Researcher: The target is a HEAT repeat domain-containing protein from Kocuria: MIGVRPVPGAAPVVRERLAQETDPRALTAFVGALGWVGGAQDLAVLSELARHRDESVALAAVESLERLGLPASVAALGPLVEDTRPRLAERAAVALTELGPAGRERLLGALDGDTPAVRPAHYALQLSAMRGAGRGVA

The starting antibody Fv is: VH: EVQLVESGGGLVKPGGSLKLSCAASGFAFSMYIMSWVRQTPEKRLELVAHINGGGNNKYYPDTVKGRFTISRDNAKNTLYLQMSSLKSEDTAMYYCTRISLSYYPADYWGQGTTLTVSS VL: DIVMTQSHKFMSTSVGDRVSITCKASQDVKKYVAWYQQRPGQSPKLLIYSASTRHTGVPDRFTGSGSGTDFTFTISSVQAEDLAVYYCQQLDKLPYTFGGGTKLEIK

Co-folded model of the target and the binder:
Amino acid sequence: MIGVRPVPGAAPVVRERLAQETDPRALTAFVGALGWVGGAQDLAVLSELARHRDESVALAAVESLERLGLPASVAALGPLVEDTRPRLAERAAVALTELGPAGRERLLGALDGDTPAVRPAHYALQLSAMRGAGRGVA
Amino acid sequence: EVQLVESGGGLVKPGGSLKLSCAASGFAFSMYIMSWVRQTPEKRLELVAHINGGGNNKYYPDTVKGRFTISRDNAKNTLYLQMSSLKSEDTAMYYCTRISLSYYPADYWGQGTTLTVSS
Amino acid sequence: DIVMTQSHKFMSTSVGDRVSITCKASQDVKKYVAWYQQRPGQSPKLLIYSASTRHTGVPDRFTGSGSGTDFTFTISSVQAEDLAVYYCQQLDKLPYTFGGGTKLEIK
Repeated sequence: MIGVRPVPGAAPVVRERLAQETDPRALTAFVGALGWVGGAQDLAVLSELARHRDESVALAAVESLERLGLPASVAALGPLVEDTRPRLAERAAVALTELGPAGRERLLGALDGDTPAVRPAHYALQLSAMRGAGRGVA
Repeated sequence: EVQLVESGGGLVKPGGSLKLSCAASGFAFSMYIMSWVRQTPEKRLELVAHINGGGNNKYYPDTVKGRFTISRDNAKNTLYLQMSSLKSEDTAMYYCTRISLSYYPADYWGQGTTLTVSS
Repeated sequence: DIVMTQSHKFMSTSVGDRVSITCKASQDVKKYVAWYQQRPGQSPKLLIYSASTRHTGVPDRFTGSGSGTDFTFTISSVQAEDLAVYYCQQLDKLPYTFGGGTKLEIK
């Protein structure tokens, strides 16, 4: 397999390997691979793994939820913006900015609250605005 | 609506054998670590066995190692506990549990099935 | 094996009171402690994991705190339905051992 592009039929193999793995490094790799080859059926498992006690596994799950880019990915990522782990909360917020208007709306809603999500949401929205400042696209 | 339904409990004489089953539904069974936890008449909770989603990694505490075997059939969404060489101290309510993928607590428990080991 | 000790087997309280149940680990378990509630005639139910994180759907009155060896589970305003046995469990090292349970009685 060259690069990280999808290989047809790889998803069942990745799911089987993920179910067999106990080592956090191997688990991180297969969770990441699932973002390339998986689909809607993997949202529930990825959402739960995004809360994994090993931060590398959790971050890989957030990246995979973002890469799947499904409407339900917003619902899976939203609660993670309140996670007590700063890197994870920020990464979830950044992922939401990549998921279109629904993701952005979720973050804007968090700014009106008095929750741990305010800081990660503000950071991610500022970062997104800075990346868009140079584009001349209407 | 995760559901775990145990069956197979009963009355067994010391030295006997019994197999417990747990029918699972409402989640991707093959992805989850599953376990058996027992509750003694004194209300103590003890991990009895666990098995990973693939079925290739199993754990037993010393109190049951060599006597109990955990297994799973992912095609039937069913968890098993084969018990042999039963002792009176194995008398308990046996719960099927699902283990959270994140921090490993038992996030869903069945209703339990009772094993009584008595002469 | 790591021993989880709940020093009080029984505690009596009234509706509206604040109650705290303690659990001590025989060695450092970091924050890997869960708390379970078992109401009469029911299976245990997960309330708290990672020492302080509420499981989905658990009311705000249930909180957890601590790290290392000393852990506390608190009900901020006890309700009649909180009559139950409460168990801690360490999840750092196999076997994942439970405390002996604390039975909360409501007057």

Modeller: All the structures and outcomes here are computed predictions, not measurements.

Researcher: I number each chain sequentially, with H: for heavy, L: for light and no prefix for the target. H:S102, in CDR-H3, rests against R51 and shares a backbone-to-backbone hydrogen bond with R53. If H:S102Q were the only difference, would binding remain the same?

Modeller: No, it is predicted to decrease sharply. The antibody no longer settles into a reliable pose. Glutamine may be too long for a spot where the two backbones come so close. The starting sequence remains our working design.

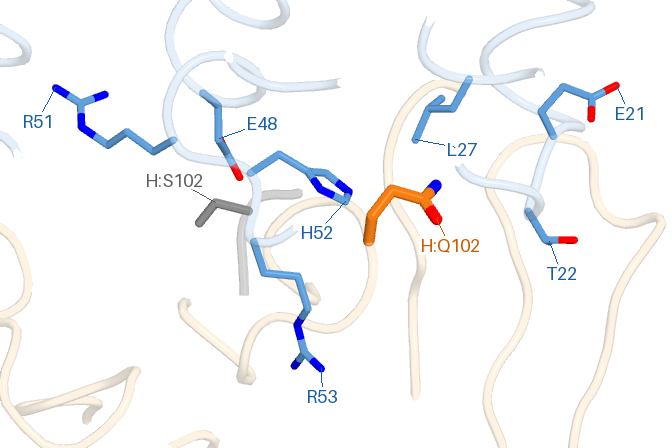
H:S102Q overlaid on the earlier pose near R51, H52 and R53, with the old side chain gray, the new one orange and target residues blue. Dashes in these pictures mark polar contacts in a single prediction; the discussion ignores those that don't recur across predictions.

Researcher: Also in CDR-H3, H:R98 forms a salt bridge with E48, while H:Y103 lies against R53 and hydrogen-bonds to it through its own backbone. Is binding better after H:R98Y with H:Y103F, or not?

Modeller: It's predicted to be far worse, with no dependable pose. Losing the positive charge beside E48 is a plausible cause, since phenylalanine keeps the ring of H:Y103, but the two effects can't be separated.

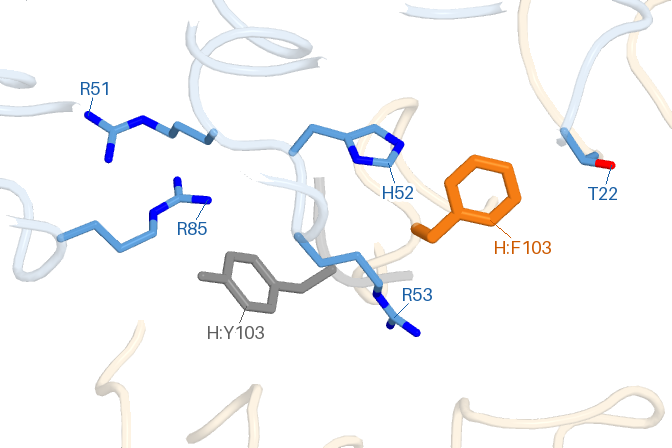
H:Y103F, with target residues including R51, H52 and R53.

Researcher: H:L101 nestles against V45, E48 and L49 on a target helix, and its backbone hydrogen-bonds to E48. Is the H:L101I variant a stronger or weaker binder than the working design?

Modeller: Weaker, in the prediction. Isoleucine keeps only the L49 contact, although H:Y103 now touches R51. The two side chains are similarly hydrophobic, so shape probably matters: isoleucine branches nearer the backbone and seems unable to span the same patch.

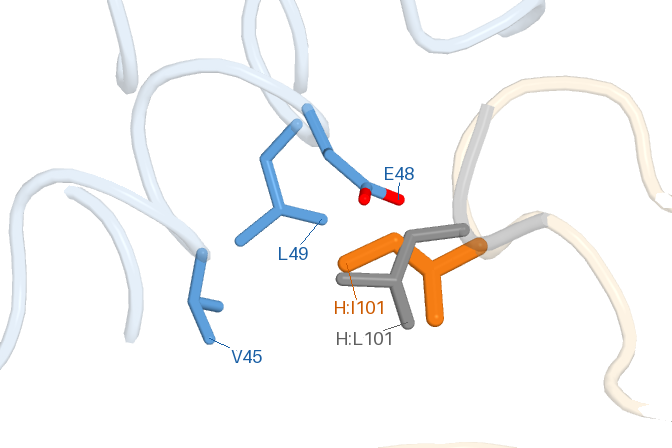
H:L101I beside V45, E48 and L49.

Researcher: Back to H:S102, which touches R51 and pairs with the backbone of R53. Gain, loss or no change from H:S102D?

Modeller: A large predicted loss, and the antibody's placement becomes uncertain. Aspartate might look attractive near these arginines, but with glutamine also faring badly, the position appears to suit a small, neutral side chain.

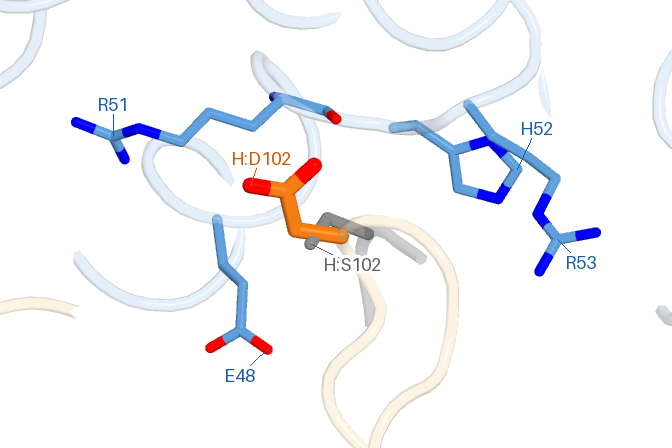
H:S102D overlaid on the earlier pose, with E48, R51, H52 and R53.

Researcher: H:Y104 hydrogen-bonds to H52 and leans on R53, which L:Y32 in CDR-L1 also touches. What is the impact of H:Y104F with L:Y32R on binding strength?

Modeller: Computed binding strength decreases greatly, leaving no pose firm enough to read contacts from. Phenylalanine lacks the hydroxyl for bonding to H52, and arginine brings a like charge toward R53. Either or both could be responsible.

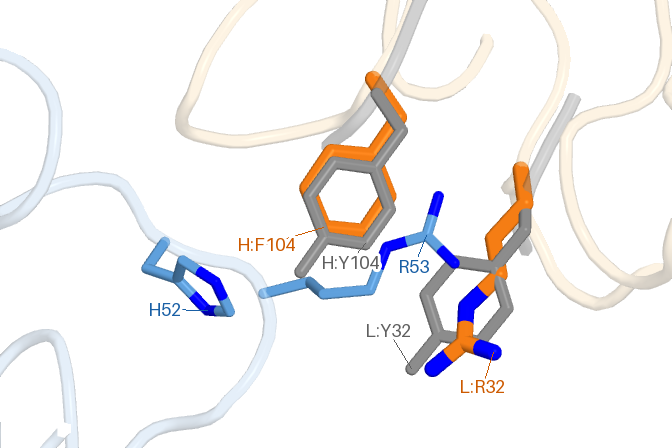
H:Y104F and L:Y32R, shown with H52 and R53.

Researcher: H:N56, in CDR-H2, sits against Q20 and hydrogen-bonds to its backbone. H:S100 only grazes E48. If H:N56S and H:S100D were the only differences from the working design, would binding remain the same?

Modeller: No, it would be expected to fall steeply. No convincing pose emerges. Aspartate adds negative charge near E48, which already has H:D107 close by, so repulsion is a reasonable guess. The shorter serine might also fail to reach Q20.

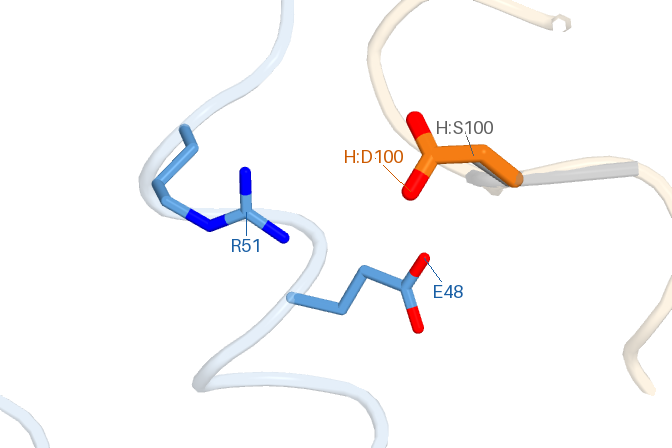
H:S100D near E48 and R51.

Researcher: L:D92, in CDR-L3, just brushes R53, while H:Y104 has its bond to H52 and its contact with R53. Is binding better after H:Y104F with L:D92E, or not?

Modeller: No, it's modelled as much worse. L:E92 gains a salt bridge with R53 and H:F104 still lies against that arginine, but the H52 bond is gone. That suggests the tyrosine hydroxyl matters, though the glutamate could carry a cost of its own.

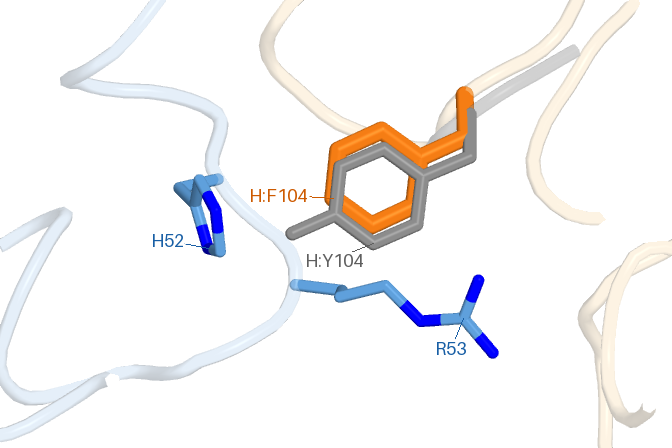
H:Y104F next to H52 and R53.

Researcher: H:Y32, in CDR-H1, touches E48 and hydrogen-bonds to it. H:Y103 and L:Y32 both lie against R53. Is a design with H:Y32I, H:Y103W and L:Y32R a stronger or weaker binder than the working design?

Modeller: Far weaker by prediction, with no trustworthy placement. Isoleucine's side chain can't hydrogen-bond to E48, tryptophan may crowd the target loop, and arginine may repel R53. The blame can't be assigned to any one of them.

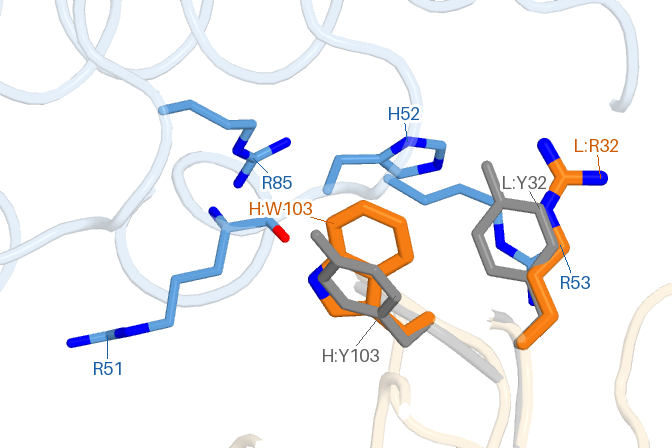
H:Y103W and L:Y32R overlaid on the earlier pose, with R51, H52, R53 and R85.

Researcher: L:L91, in CDR-L3, hydrogen-bonds to R53 through its own backbone. Gain, loss or no change from L:L91V?

Modeller: A predicted gain, and this becomes the working design. Valine makes the same backbone bond, so the contacts don't explain the improvement. Perhaps the smaller side chain fits more easily among the neighbouring antibody loops.

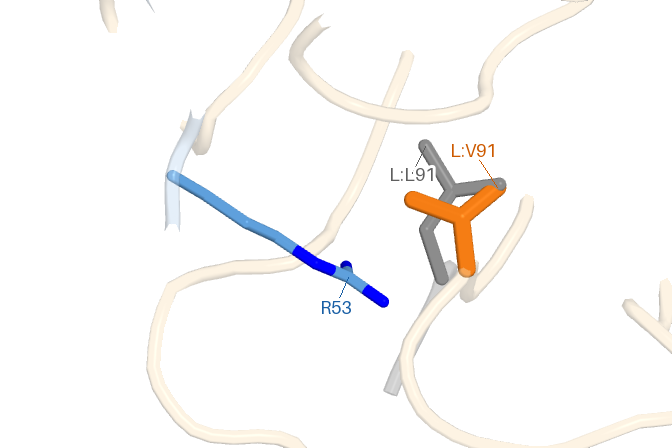
L:L91V alongside R53.

Researcher: H:S30 skims A19, H:G54 shares a backbone-to-backbone hydrogen bond with A19, and H:D107 sits near the similarly charged E48. What do H:S30T, H:G54Q and H:D107A together do to binding strength?

Modeller: Predicted binding strength drops a long way, and the pose is unresolved. Removing a like charge sounds helpful, but any benefit is outweighed. Glycine allows backbone shapes that glutamine disfavors, so CDR-H2 may distort; H:D107 might also support CDR-H3. Neither idea is tested separately.

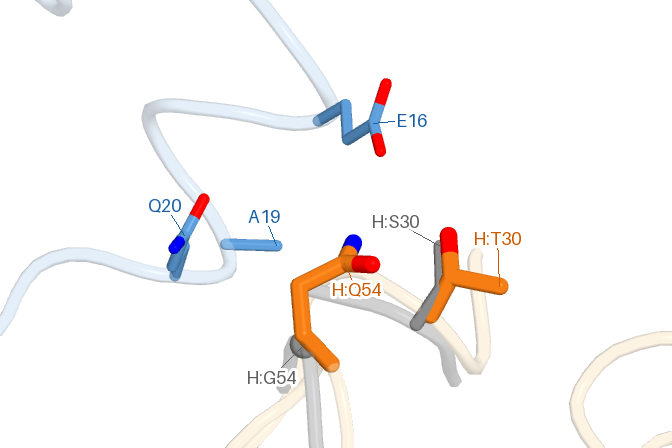
H:G54Q and H:S30T, with E16, A19 and Q20.

Researcher: L:Y32 rests against R53. If L:Y32L were the only difference from the working design, would binding remain the same?

Modeller: No, it is computed to decrease. Leucine still touches R53, but a flat aromatic ring probably suits arginine's flat, positively charged end better than an aliphatic side chain does. The tyrosine stays.

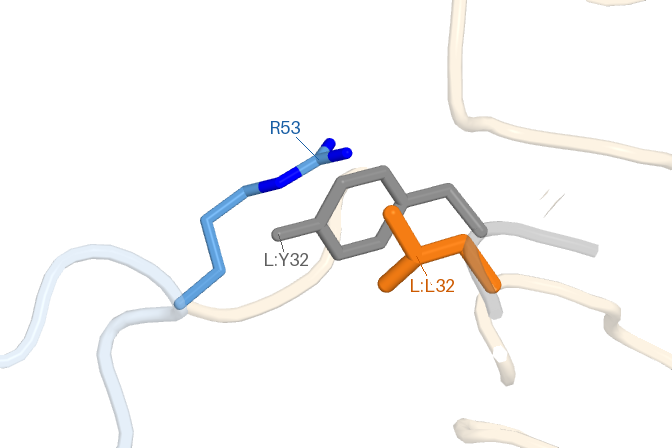
L:Y32L beside R53.

Researcher: In CDR-H1, H:A28 makes only glancing contact with V45, and H:I33 has no consistent contact with the target. Is binding better after H:A28P with H:I33A, or not?

Modeller: Better, yes, according to the prediction, and both join the working design. Proline still only grazes V45 and alanine makes no lasting contact, so the interface offers no explanation. Proline may stiffen the loop, or alanine may relieve crowding within the antibody.

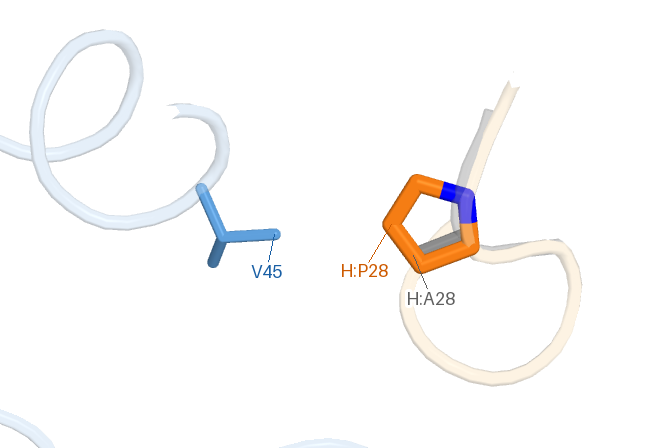
H:A28P near V45.

Researcher: H:N57, in CDR-H2, touches T22, while H:P105 and H:A106, in CDR-H3, have no regular target partner. Is a design with H:N57S, H:P105D and H:A106S a stronger or weaker binder than the working design?

Modeller: Stronger, as modelled, so all three are carried forward. None of the new residues touches the target consistently, which suggests the T22 contact is dispensable. The gain may come from loop shape, but the contacts don't reveal its source.

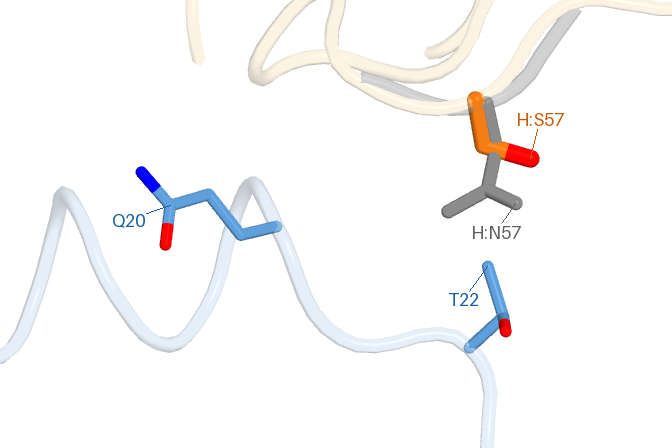
H:N57S, shown with Q20 and T22.

Researcher: H:Y32 hydrogen-bonds to E48, H:Y104 hydrogen-bonds to H52, and both H:Y104 and L:Y32 press against R53. Gain, loss or no change from H:Y32L, H:Y104W and L:Y32E?

Modeller: A large computed loss. L:E32 touches R53 and forms a salt bridge with it, and H:S102 gains hydrogen bonds to the backbones of E48 and H52. However, H:L32 hardly reaches E48, and H:W104 keeps the R53 contact without the H52 bond. The bonds from H:N56 to Q20 and H:L101 to E48 also disappear. The interface seems to shift, with the new bonds failing to replace what the tyrosines provide.

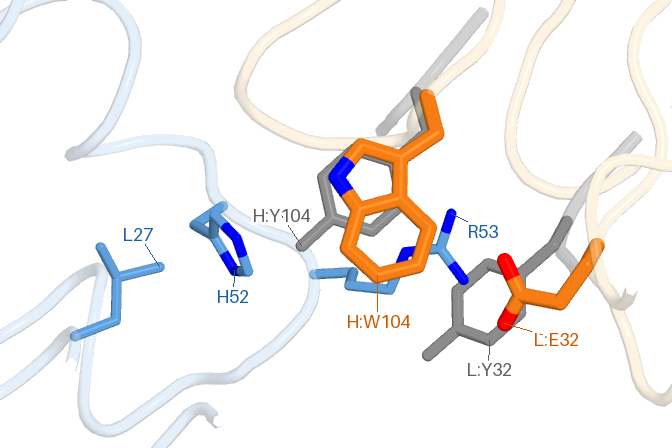
H:Y104W and L:Y32E, with L27, H52 and R53.

Researcher: H:N56 touches Q20 and bonds to its backbone, while the backbone of L:V91 bonds to R53. What is the impact of H:N56G with L:V91N on binding strength?

Modeller: Predicted binding strength is essentially unaffected, so the working design stays as it is. L:N91 keeps the R53 bond. H:N52 and the backbones of H:G54 and H:G56 make new hydrogen bonds to Q20, and the backbone of H:G53 pairs with that of A19. CDR-H2 may compensate for the missing side chain, though the two mutations could also offset each other.

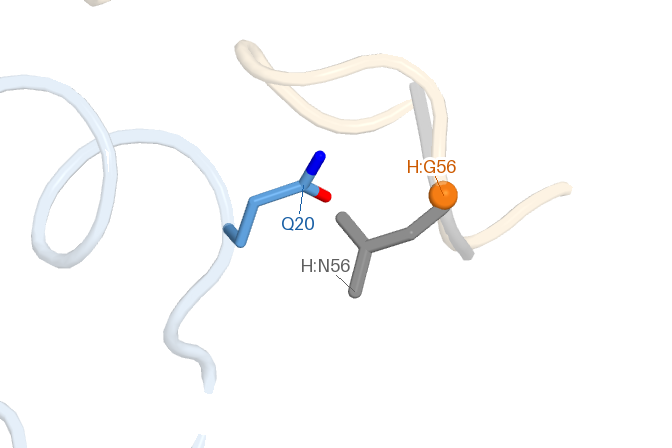
H:N56G next to Q20.

Researcher: Which design is best overall?

Modeller: The one carrying H:A28P, H:I33A, H:N57S, H:P105D, H:A106S and L:L91V. It is predicted to bind far better than the start, with a confidently modelled interface. Its sequence is: VH: EVQLVESGGGLVKPGGSLKLSCAASGFPFSMYAMSWVRQTPEKRLELVAHINGGGNSKYYPDTVKGRFTISRDNAKNTLYLQMSSLKSEDTAMYYCTRISLSYYDSDYWGQGTTLTVSS VL: DIVMTQSHKFMSTSVGDRVSITCKASQDVKKYVAWYQQRPGQSPKLLIYSASTRHTGVPDRFTGSGSGTDFTFTISSVQAEDLAVYYCQQVDKLPYTFGGGTKLEIK

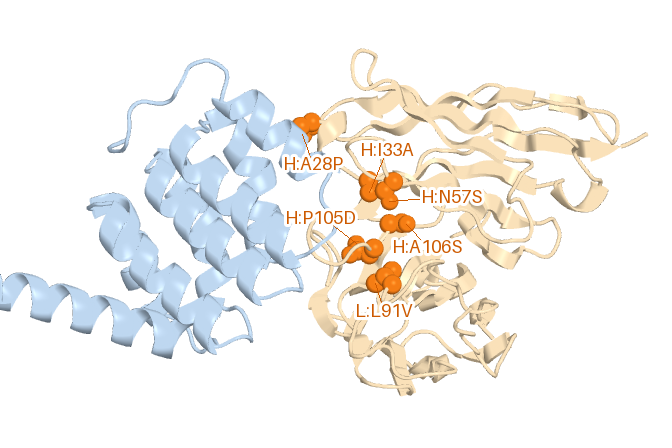
The whole final complex, with the target pale blue, the binder pale orange and side chains that differ from the start as orange spheres.

Researcher: What does this target want from a binder?

Modeller: The predictions favor a preserved CDR-H3 core: leucine at H:101 across V45, E48 and L49, and a small serine at H:102. Around R53, they favor tyrosine at L:32 and probably at H:103 and H:104, where the hydroxyl can reach H52. The backbones of L:V91 and L:D92 also hold R53 in the best design. Farther along, H:Y32 bonds to E48, the untested H:M31 covers R15, L18 and V45, and H:N52, H:G54 and H:N56 meet the backbone of A19 and Q20, with some apparent freedom at H:56.

They disfavor isoleucine at H:101, longer or acidic side chains at H:102, and leucine at L:32. Combined mutations also caution against adding like charges near E48 or R53, replacing H:G54, or trading tyrosine contacts for salt bridges. The predicted gains come from changing side chains that have little direct role at the interface while leaving the core intact.